Reshaping a minibinder for a Burkholderiales DUF3299 domain-containing protein

Target sequence: MHKRIKHSALRRHLLKGLIAAPYLATPHWVQAAQFPEISWEALIPPNWDPMKSFRDLQHLANAPDSDPRVQTLYGRMRKVWDEAPTVASLKGRRVKIPGFIVPLEGGGEKGLKEFLLVPYFGACIHTPPPPANQIIHVTSNPPVKGFQTMTAVWVSGTMELERGESEMGASGYRIQAARVEKYREK

Starting binder sequence: GLGLVKLFFRILLRMFKENGNIPVVSNQFYIFFRYFDRYKDEMDDEEKKEFEKMMEEFKKLYEEILKKNQ

Folding the sequences together gives this model.
């Protein structure tokens, strides 16, 4: 979960002289780096502010915990989380992202066909789901074998902005997996 | 303002007390920490002092949970 995505985006902006665009016909490095790594932080729109959704309740900040109006905070948070926006520019991007498996369909000898990928252990199973922009619905065809609930994995594929509902949580992203492999970060 | 930060802090504390699972708490805290700093510029000096006290309480609670899960 606490992985750093780095950095180093050089903003090259102005063509003051003539620069021939590199139209290299077959850049082999593009094929070798098919699925660049992204972080879970990159899935959160930078202009999203979920705290604004609670502005009408901020007068409850000093209310006692016994106040029944304080109980609405959890319901509102669930709604804000399930409706969390996605990053539009990620649509169609090839990505590689690490997370934990929450099975939806398949398993055992036949392998997993569908699962949620979540950024931390225990999400959706022992605790309320994370925001929808922190849950990826993954499909795998053919099904992947050797993966159980909460197995740490890398998922590689093309990101889609497709919302899904399940008993385990609301997802804001979908990946049809090109590859699922066990995570060995240390 | 500070009122909105207090509201979210209450939400986080309740989730923390009900779950106690460090990975869950860490992800939720990371998301909310990102937003707490946006409101700091709207605070006067007294509000900033109260905010810093809240953040110290939060840090201590987080460290306690780390010890419980190790």
């Amino acid at each position: 979960m606490h992985k750093r995505i780095k950095h180093s985006a050089l903003r090259r902006h102005l063509l003051k002289g003539l620069i021939a665009a590199p139209y290299l016909a077959t850049p082999h490095w593009v094929q070798a780096a098919q699925f660049p790594e992204i972080s879970w932080e990159a899935l959160i729109p930078p202009n999203w502010d979920p705290m604004k959704s609670f502005r009408d309740l901020q007068h409850l900040a000093n209310a006692p915990d016994s106040d029944p109006r304080v109980q609405t905070l959890y319901g509102r948070m669930r709604k804000v989380w399930d409706e969390a926006p996605t990053v539009a520019s990620l649509k169609g991007r090839r990505v590689k992202i690490p997370g934990f498996i929450v099975p939806l369909e398949g398993g055992g000898e036949k392998g997993l066909k569908e699962f949620l990928l979540v950024p931390y252990f225990g999400a959706c199973i022992h605790t309320p789901p994370p925001p929808a922009n922190q849950i990826i619905h993954v499909t795998s065809n053919p099904p992947v074998k050797g993966f159980q609930t909460m197995t740490a994995v890398w998922v590689s594929g093309t990101m889609e902005l497709e919302r899904g509902e399940s008993e385990m949580g609301a997802s804001g992203y979908r990946i049809q997996a090109a590859r699922v492999e066990k995570y060995r970060e240390k | 303002g500070l009122g909105l930060v207090k509201l979210f802090f209450r939400i986080l504390l309740r989730m923390f007390k009900e779950n106690g699972n460090i990975p869950v708490v860490s992800n939720q805290f990371y998301i909310f920490f990102r937003y707490f700093d946006r409101y700091k510029d709207e605070m006067d000096d007294e509000e900033k002092k109260e905010f810093e006290k809240m953040m110290e309480e939060f840090k201590k609670l987080y460290e306690e949970i780390l010890k419980k899960n190790q």

The site on this DUF3299 protein combines a partly helical stretch, from Glu41 to Trp81, with loop residues between Pro119 and Gln134. The binder is a helical protein of 70 residues that the model cannot initially place on the target with confidence. Every structure and binding outcome here is computed, and nothing has been measured.

Each candidate is made from the best design so far, called the template, and compared with it. Replacements always refer to the binder.

Q: What follows from p.Gly3Leu in helix 1 and p.Val24Ala in helix 2?

A: Predicted binding is stronger, and this candidate becomes the template. The binder now has a defined position, with its Leu3 against target Gln58 and its Ala24 against target Tyr120. Leucine and alanine both favor helices more than the residues they replace, which may help, but their contributions cannot be separated.

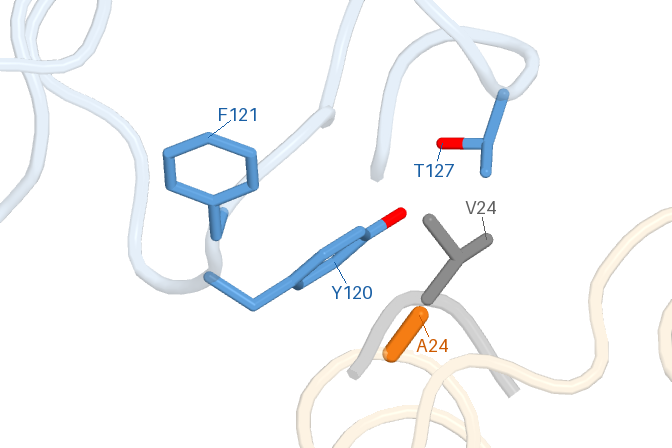
The p.Val24Ala replacement is shown near target Tyr120, Phe121 and Thr127, with the old side chain gray, the new one orange and target residues blue. Each close-up shows one of several predicted models, with close polar atoms joined by dashes; the text follows the consensus of the predictions, so the two can differ.

Q: How does the pair p.Val5Ile and p.Asn27Tyr fare?

A: Predicted binding is about the same, so the template stays. Binder position 5 touches target Met51 with either side chain. Binder Tyr27 keeps the asparagine's contact with target Tyr120, reaches Pro119 and hydrogen bonds to Gln134. Meanwhile binder Phe8 loses target Met77, which may offset those additions.

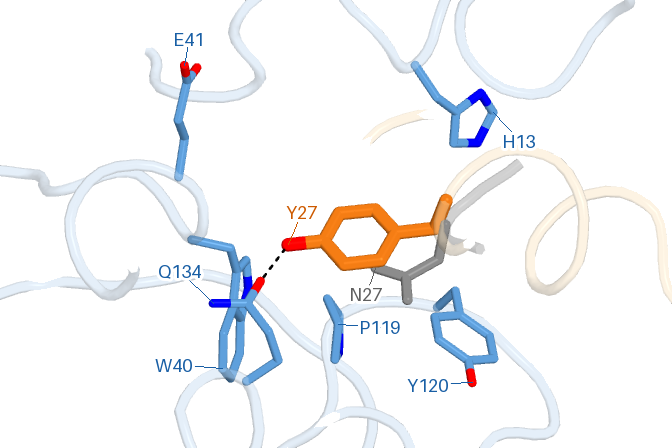
The p.Asn27Tyr replacement is shown with target Pro119, Tyr120 and Gln134.

Q: What about p.Leu7Phe, p.Arg14Glu and p.Ile31Met together?

A: By the model, this candidate is far less likely to bind, and it is dropped. In the template, Leu7 nestles among target Phe54, Leu57, Ala61 and Leu73, binder Arg14 lies against target Tyr74, and binder Ile31 meets target Trp81 and Pro131. The candidate has no reliable placement. Phenylalanine may crowd the leucine's hydrophobic niche, though any of the three changes could be responsible.

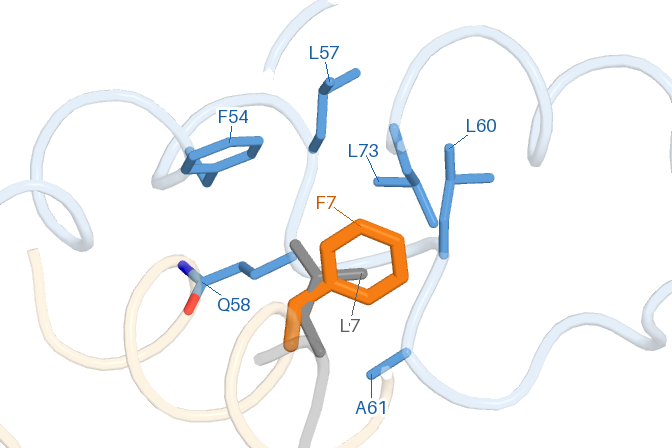
The p.Leu7Phe replacement is shown among target Phe54, Leu57, Ala61 and Leu73.

Q: What does p.Glu18Arg do in helix 1?

A: It leaves predicted binding essentially unchanged and is not kept. The glutamate has no lasting target contact, and the arginine only grazes target Gln71 and Tyr74, while binder Asn19 loses target Thr127. This position seems too peripheral for its charge to matter much.

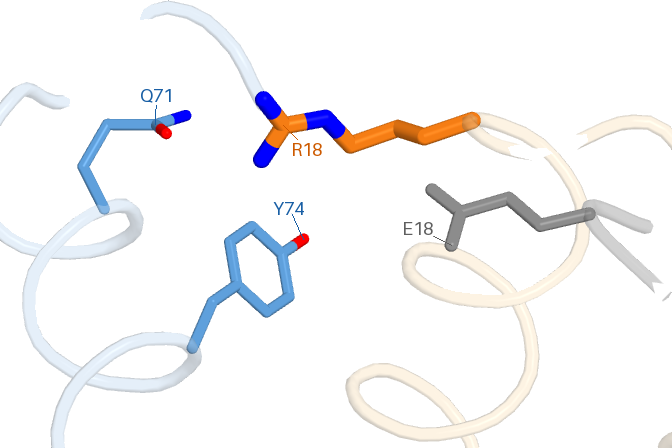
The p.Glu18Arg replacement is shown beside target Gln71 and Tyr74.

Q: How do p.Leu7Asn and p.Tyr35Ile compare with the template?

A: Predicted binding is far weaker, and neither is retained. The model can no longer settle on a complex. Asparagine would put a polar amide in the hydrophobic niche of binder Leu7. Isoleucine removes the ring of binder Tyr35, a residue that lies along target Trp48, Asp49 and Pro50 and hydrogen bonds to the Trp48 backbone. Either loss could contribute.

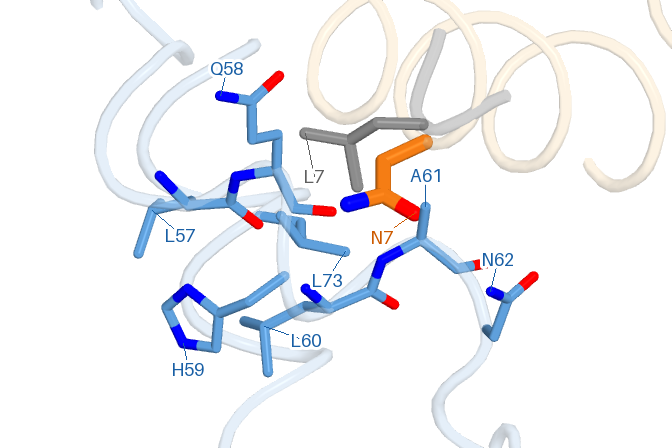
The p.Leu7Asn replacement is shown with target Leu57, Ala61 and Leu73.

Q: What is the effect of p.Tyr30Gln in helix 2?

A: The model finds binding about as likely as before, and Tyr30 stays. Glutamine gives up the tyrosine's contact and hydrogen bond with target Glu41, while binder Gln28 switches its hydrogen bond from target Tyr120 to Trp81. The bond to Glu41 therefore appears dispensable.

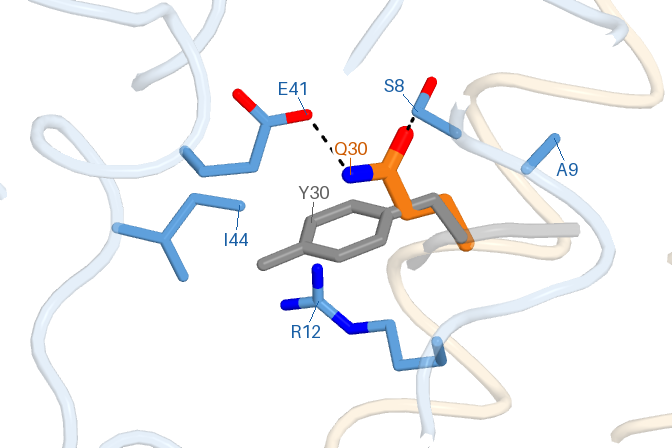
The p.Tyr30Gln replacement is shown near target Glu41 and Ile44.

Q: What happens with p.Tyr35Trp?

A: The candidate is more likely to bind, by the model, and becomes the template. Tryptophan preserves the hydrogen bond to the target's Trp48 backbone and the contacts with Trp48 and Asp49, trading Pro50 for Asn47. Its broader ring may suit this loop.

Shifts elsewhere may also count. Binder Arg14 gains a hydrogen bond to target Tyr74, binder Pro23 meets target Tyr120, and binder Gln28 moves its bond from target Tyr120 to Trp81. Binder Phe8 loses target Pro50 and Met77.

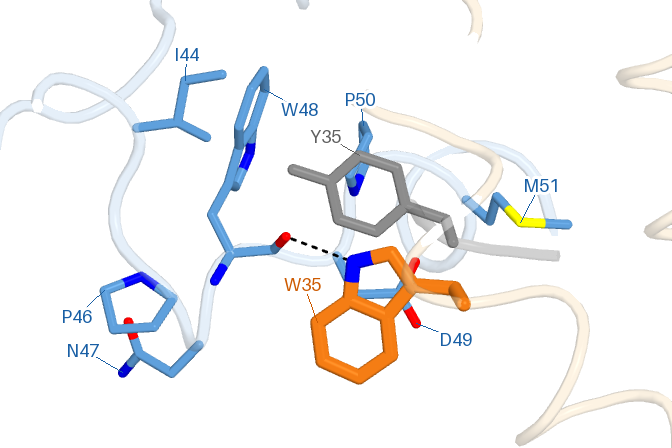
The p.Tyr35Trp replacement is shown along target Asn47, Trp48, Asp49 and Pro50.

Q: How does p.Lys6Glu in helix 1 turn out?

A: This single replacement makes predicted binding far weaker, so Lys6 stays. The lysine hydrogen bonds to target Asn62, whereas the glutamate candidate has no dependable placement. A glutamate side chain cannot donate that bond, and its charge may be unwelcome beside a target loop carrying Asp65.

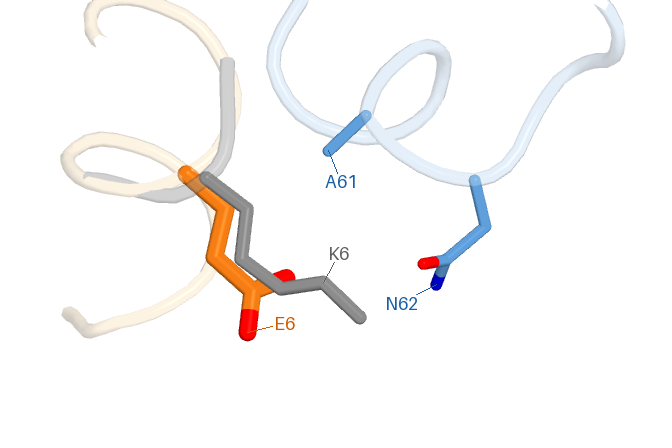
The p.Lys6Glu replacement is shown beside target Ala61 and Asn62.

Q: What comes of combining p.Leu4Ile and p.Trp35Val?

A: Little changes in predicted binding, and the template stands. Binder Ile4 retains target Met51, Phe54 and Gln58 but loses Arg55. Binder Val35 touches target Asp49 and Met51, giving up Asn47 and Trp48, including the backbone bond, and binder Ile31 loses target Pro50. The contacts do not explain why these losses cost so little.

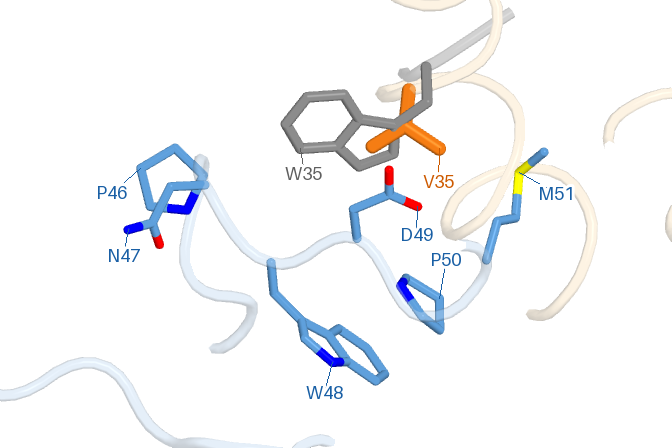
The p.Trp35Val replacement is shown with target Asn47, Trp48, Asp49 and Met51.

Q: Where do p.Phe8Met and p.Tyr30Phe lead?

A: Predicted binding holds roughly level, and neither is adopted. Binder Met8 reaches target Met51, where Phe8 has no steady partner, and binder Phe30 touches target Glu41 and Ile44 just as tyrosine does. Added contacts with target Phe54 and Ile44 may balance losses elsewhere, including hydrogen bonds from binder Arg14 and Arg34.

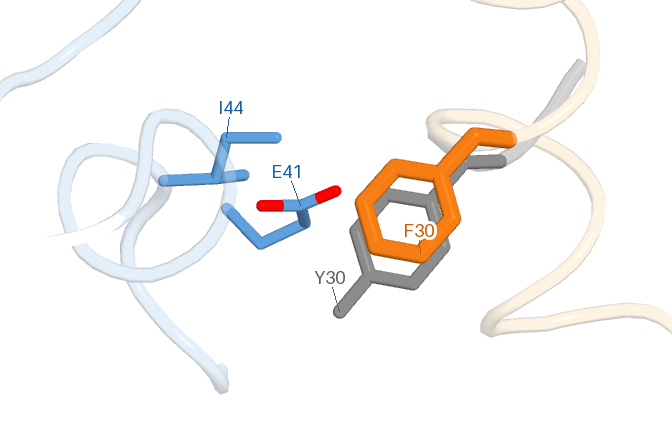
The p.Tyr30Phe replacement is shown against target Glu41 and Ile44.

Q: What results from p.Leu4Tyr, p.Leu7Val and p.Phe32Ala?

A: Binding becomes far less likely, by the model, and all three are discarded. No trustworthy complex emerges. In the template, both leucines touch target Phe54, while binder Phe32 covers target Pro50, Met51 and Trp81. Enlarging one side chain and shrinking two plausibly spoils this hydrophobic fit, though no single cause is isolated.

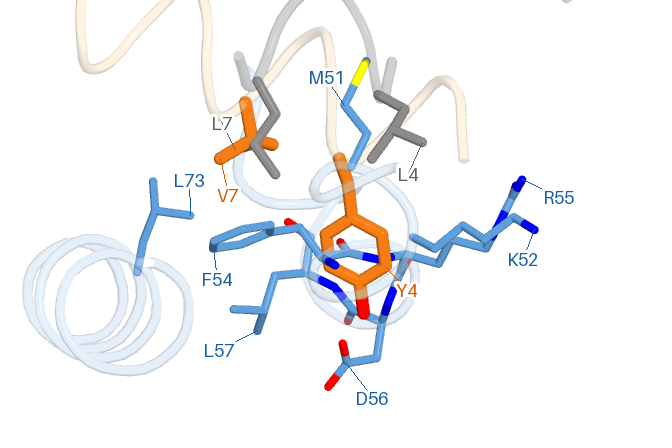
The p.Leu7Val and p.Leu4Tyr replacements are shown with target Met51, Phe54, Leu57 and Leu73.

Q: And p.Leu7Gly with p.Gln28Met?

A: Predicted binding is much weaker, so the template is unchanged. The model cannot place this binder reliably. Glycine removes the side chain filling the niche by target Phe54 and Leu73 and may loosen helix 1. Methionine gives up the amide with which binder Gln28 can hydrogen bond to target Trp81. Every candidate so far that alters Leu7 fares badly, which implicates that position, although each carries other replacements.

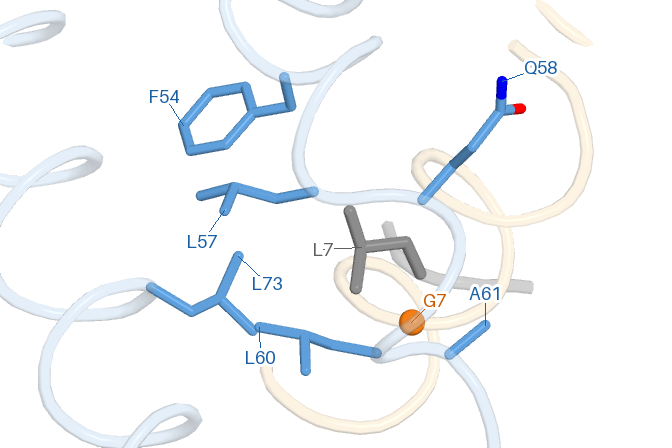
The p.Leu7Gly replacement is shown among target Phe54, Leu57, Leu60, Ala61 and Leu73.

Q: How do p.Asn27Phe and p.Asn69Gln perform?

A: The model rates this candidate less likely to bind, and it is set aside. Binder Phe27 touches target Pro119, Tyr120 and Gln134 but lacks the asparagine's hydrogen bond to Gln134. Binder Ile11, Pro23 and Gln28 also lose contacts. Position 69, in helix 3, has no steady target partner either way. Since Tyr27 makes the Gln134 bond and is tolerated, the missing polar group is a plausible cause.

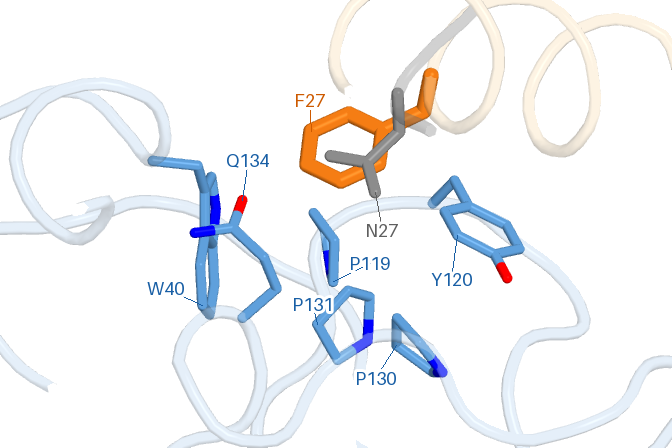
The p.Asn27Phe replacement is shown with target Pro119, Tyr120 and Gln134.

Q: What do p.Met15Leu, p.Lys17Arg and p.Pro23Ala do together?

A: They strengthen predicted binding, and all enter the template. Binder Leu15 reaches target Pro128 and binder Arg17 forms a salt bridge with target Asp65, where neither predecessor has a lasting contact. Binder Ala23 keeps the proline's contact with target Tyr120. The new interactions may outweigh a close approach of like charges between binder Arg38 and target Lys52, but the credit belongs to the set.

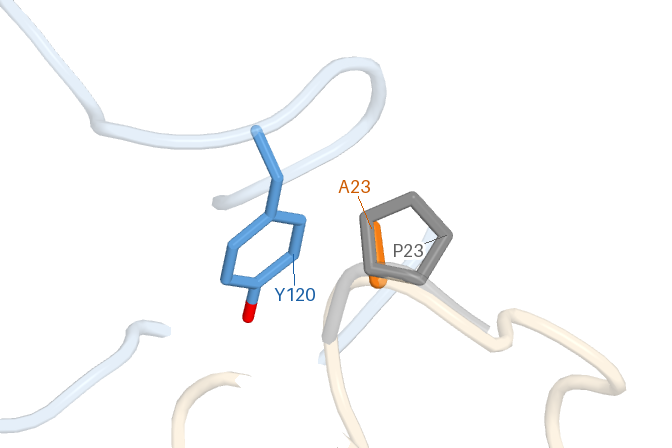
The p.Pro23Ala replacement is shown beside target Tyr120.

Q: What does p.Asn19Thr change at the end of helix 1?

A: Predicted binding is stronger, and Thr19 is carried forward. Both residues rest against target Thr127, so the contacts do not explain the gain. Threonine's methyl group may simply fit that surface more closely.

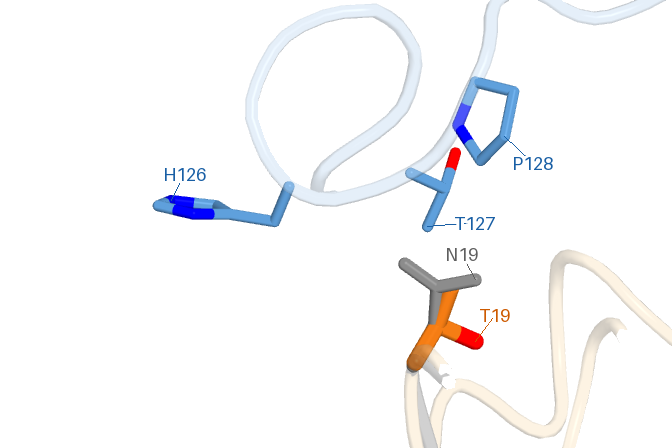
The p.Asn19Thr replacement is shown near target His126, Thr127 and Pro128.

Q: How does a candidate with p.Leu4Gln, p.Phe33Tyr and p.Tyr39Met fare?

A: It is far less likely to bind, by the model, and is not kept. Binder Gln4 hydrogen bonds to the target's Met51 backbone and touches Gln58, but loses the leucine's contacts with Phe54 and Arg55. Binder Met39 loses the tyrosine's hold on target Asp49 and Met51, including a hydrogen bond to Asp49. Position 33 has no steady contact either way. Binder Ile31 and Phe32 also leave target Pro50, so scattered new contacts apparently fail to make up for the lost packing.

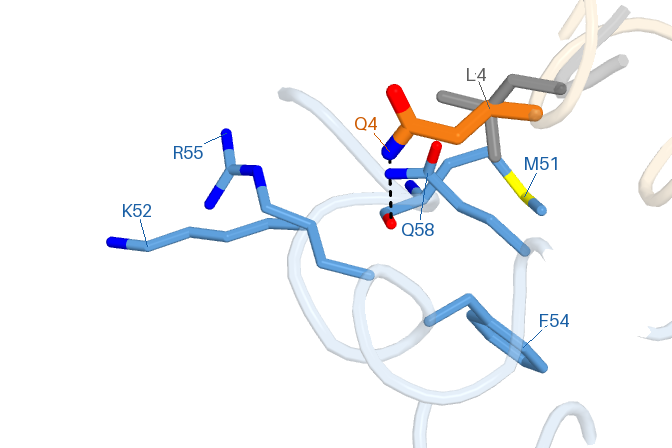
The p.Leu4Gln replacement is shown with target Met51, Phe54, Arg55 and Gln58.

Q: What follows from p.Ile11Leu and p.Arg38Lys?

A: The pair gives stronger predicted binding and joins the template. Binder Leu11 keeps target Leu73 and Met77 and adds Tyr74. Binder Lys38 forms a salt bridge with target Asp49, whereas the arginine sits near the like charge of target Lys52. Binder Gln28 gains target Met77, while binder Leu7 loses target Leu57. Fuller packing and better charge pairing may both contribute.

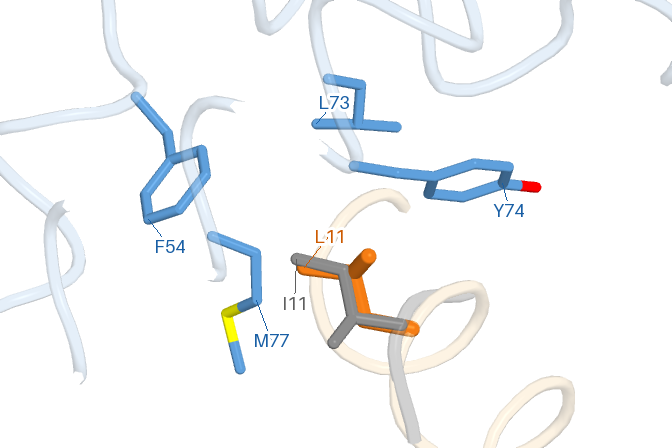
The p.Ile11Leu replacement is shown among target Phe54, Leu73, Tyr74 and Met77.

That candidate is the best overall, with far stronger predicted binding than the start. It carries p.Gly3Leu, p.Ile11Leu, p.Met15Leu, p.Lys17Arg, p.Asn19Thr, p.Pro23Ala, p.Val24Ala, p.Tyr35Trp and p.Arg38Lys.

Final binder sequence: GLLLVKLFFRLLLRLFRETGNIAAVSNQFYIFFRWFDKYKDEMDDEEKKEFEKMMEEFKKLYEEILKKNQ

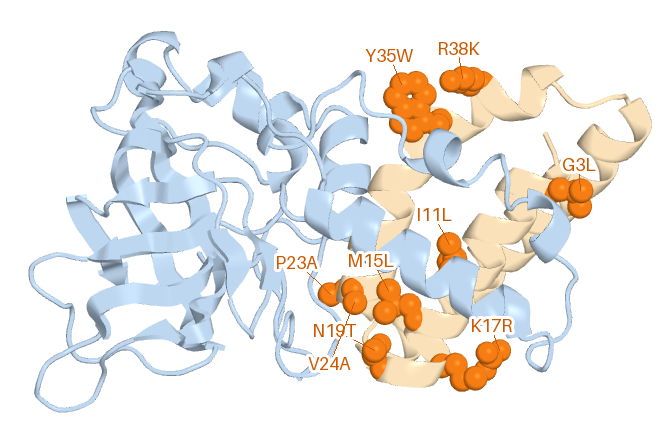
The whole final complex is shown with the target pale blue, the binder pale orange and side chains that differ from the start as orange spheres.

The predictions favor a hydrophobic face on helix 1, with binder leucines 3, 4, 7 and 11 covering the target surface around Phe54, Ala61 and Leu73. On helix 2, binder Ile31 and Phe32 extend that face to target Pro50 and Trp81. Along the target's Trp48 loop, tryptophan is preferred to tyrosine at binder position 35, though valine is tolerated alongside Ile4. Compact binder Thr19, Ala23 and Ala24, together with Leu15, meet target Tyr120, Thr127 and Pro128.

Around this core, the predictions favor matched polar partners: binder Asn27 with target Gln134, binder Lys38 and Tyr39 with target Asp49, and a positive charge near target Asp65, supplied in the final complex by binder Arg10 rather than Arg17. Binder positions 18 and 30 tolerate the replacements tried. The model argues against glutamate at binder position 6 and, less certainly because those replacements come in groups, against changing Leu7, putting glutamine or tyrosine at position 4, or removing the rings of Phe32 and Tyr39.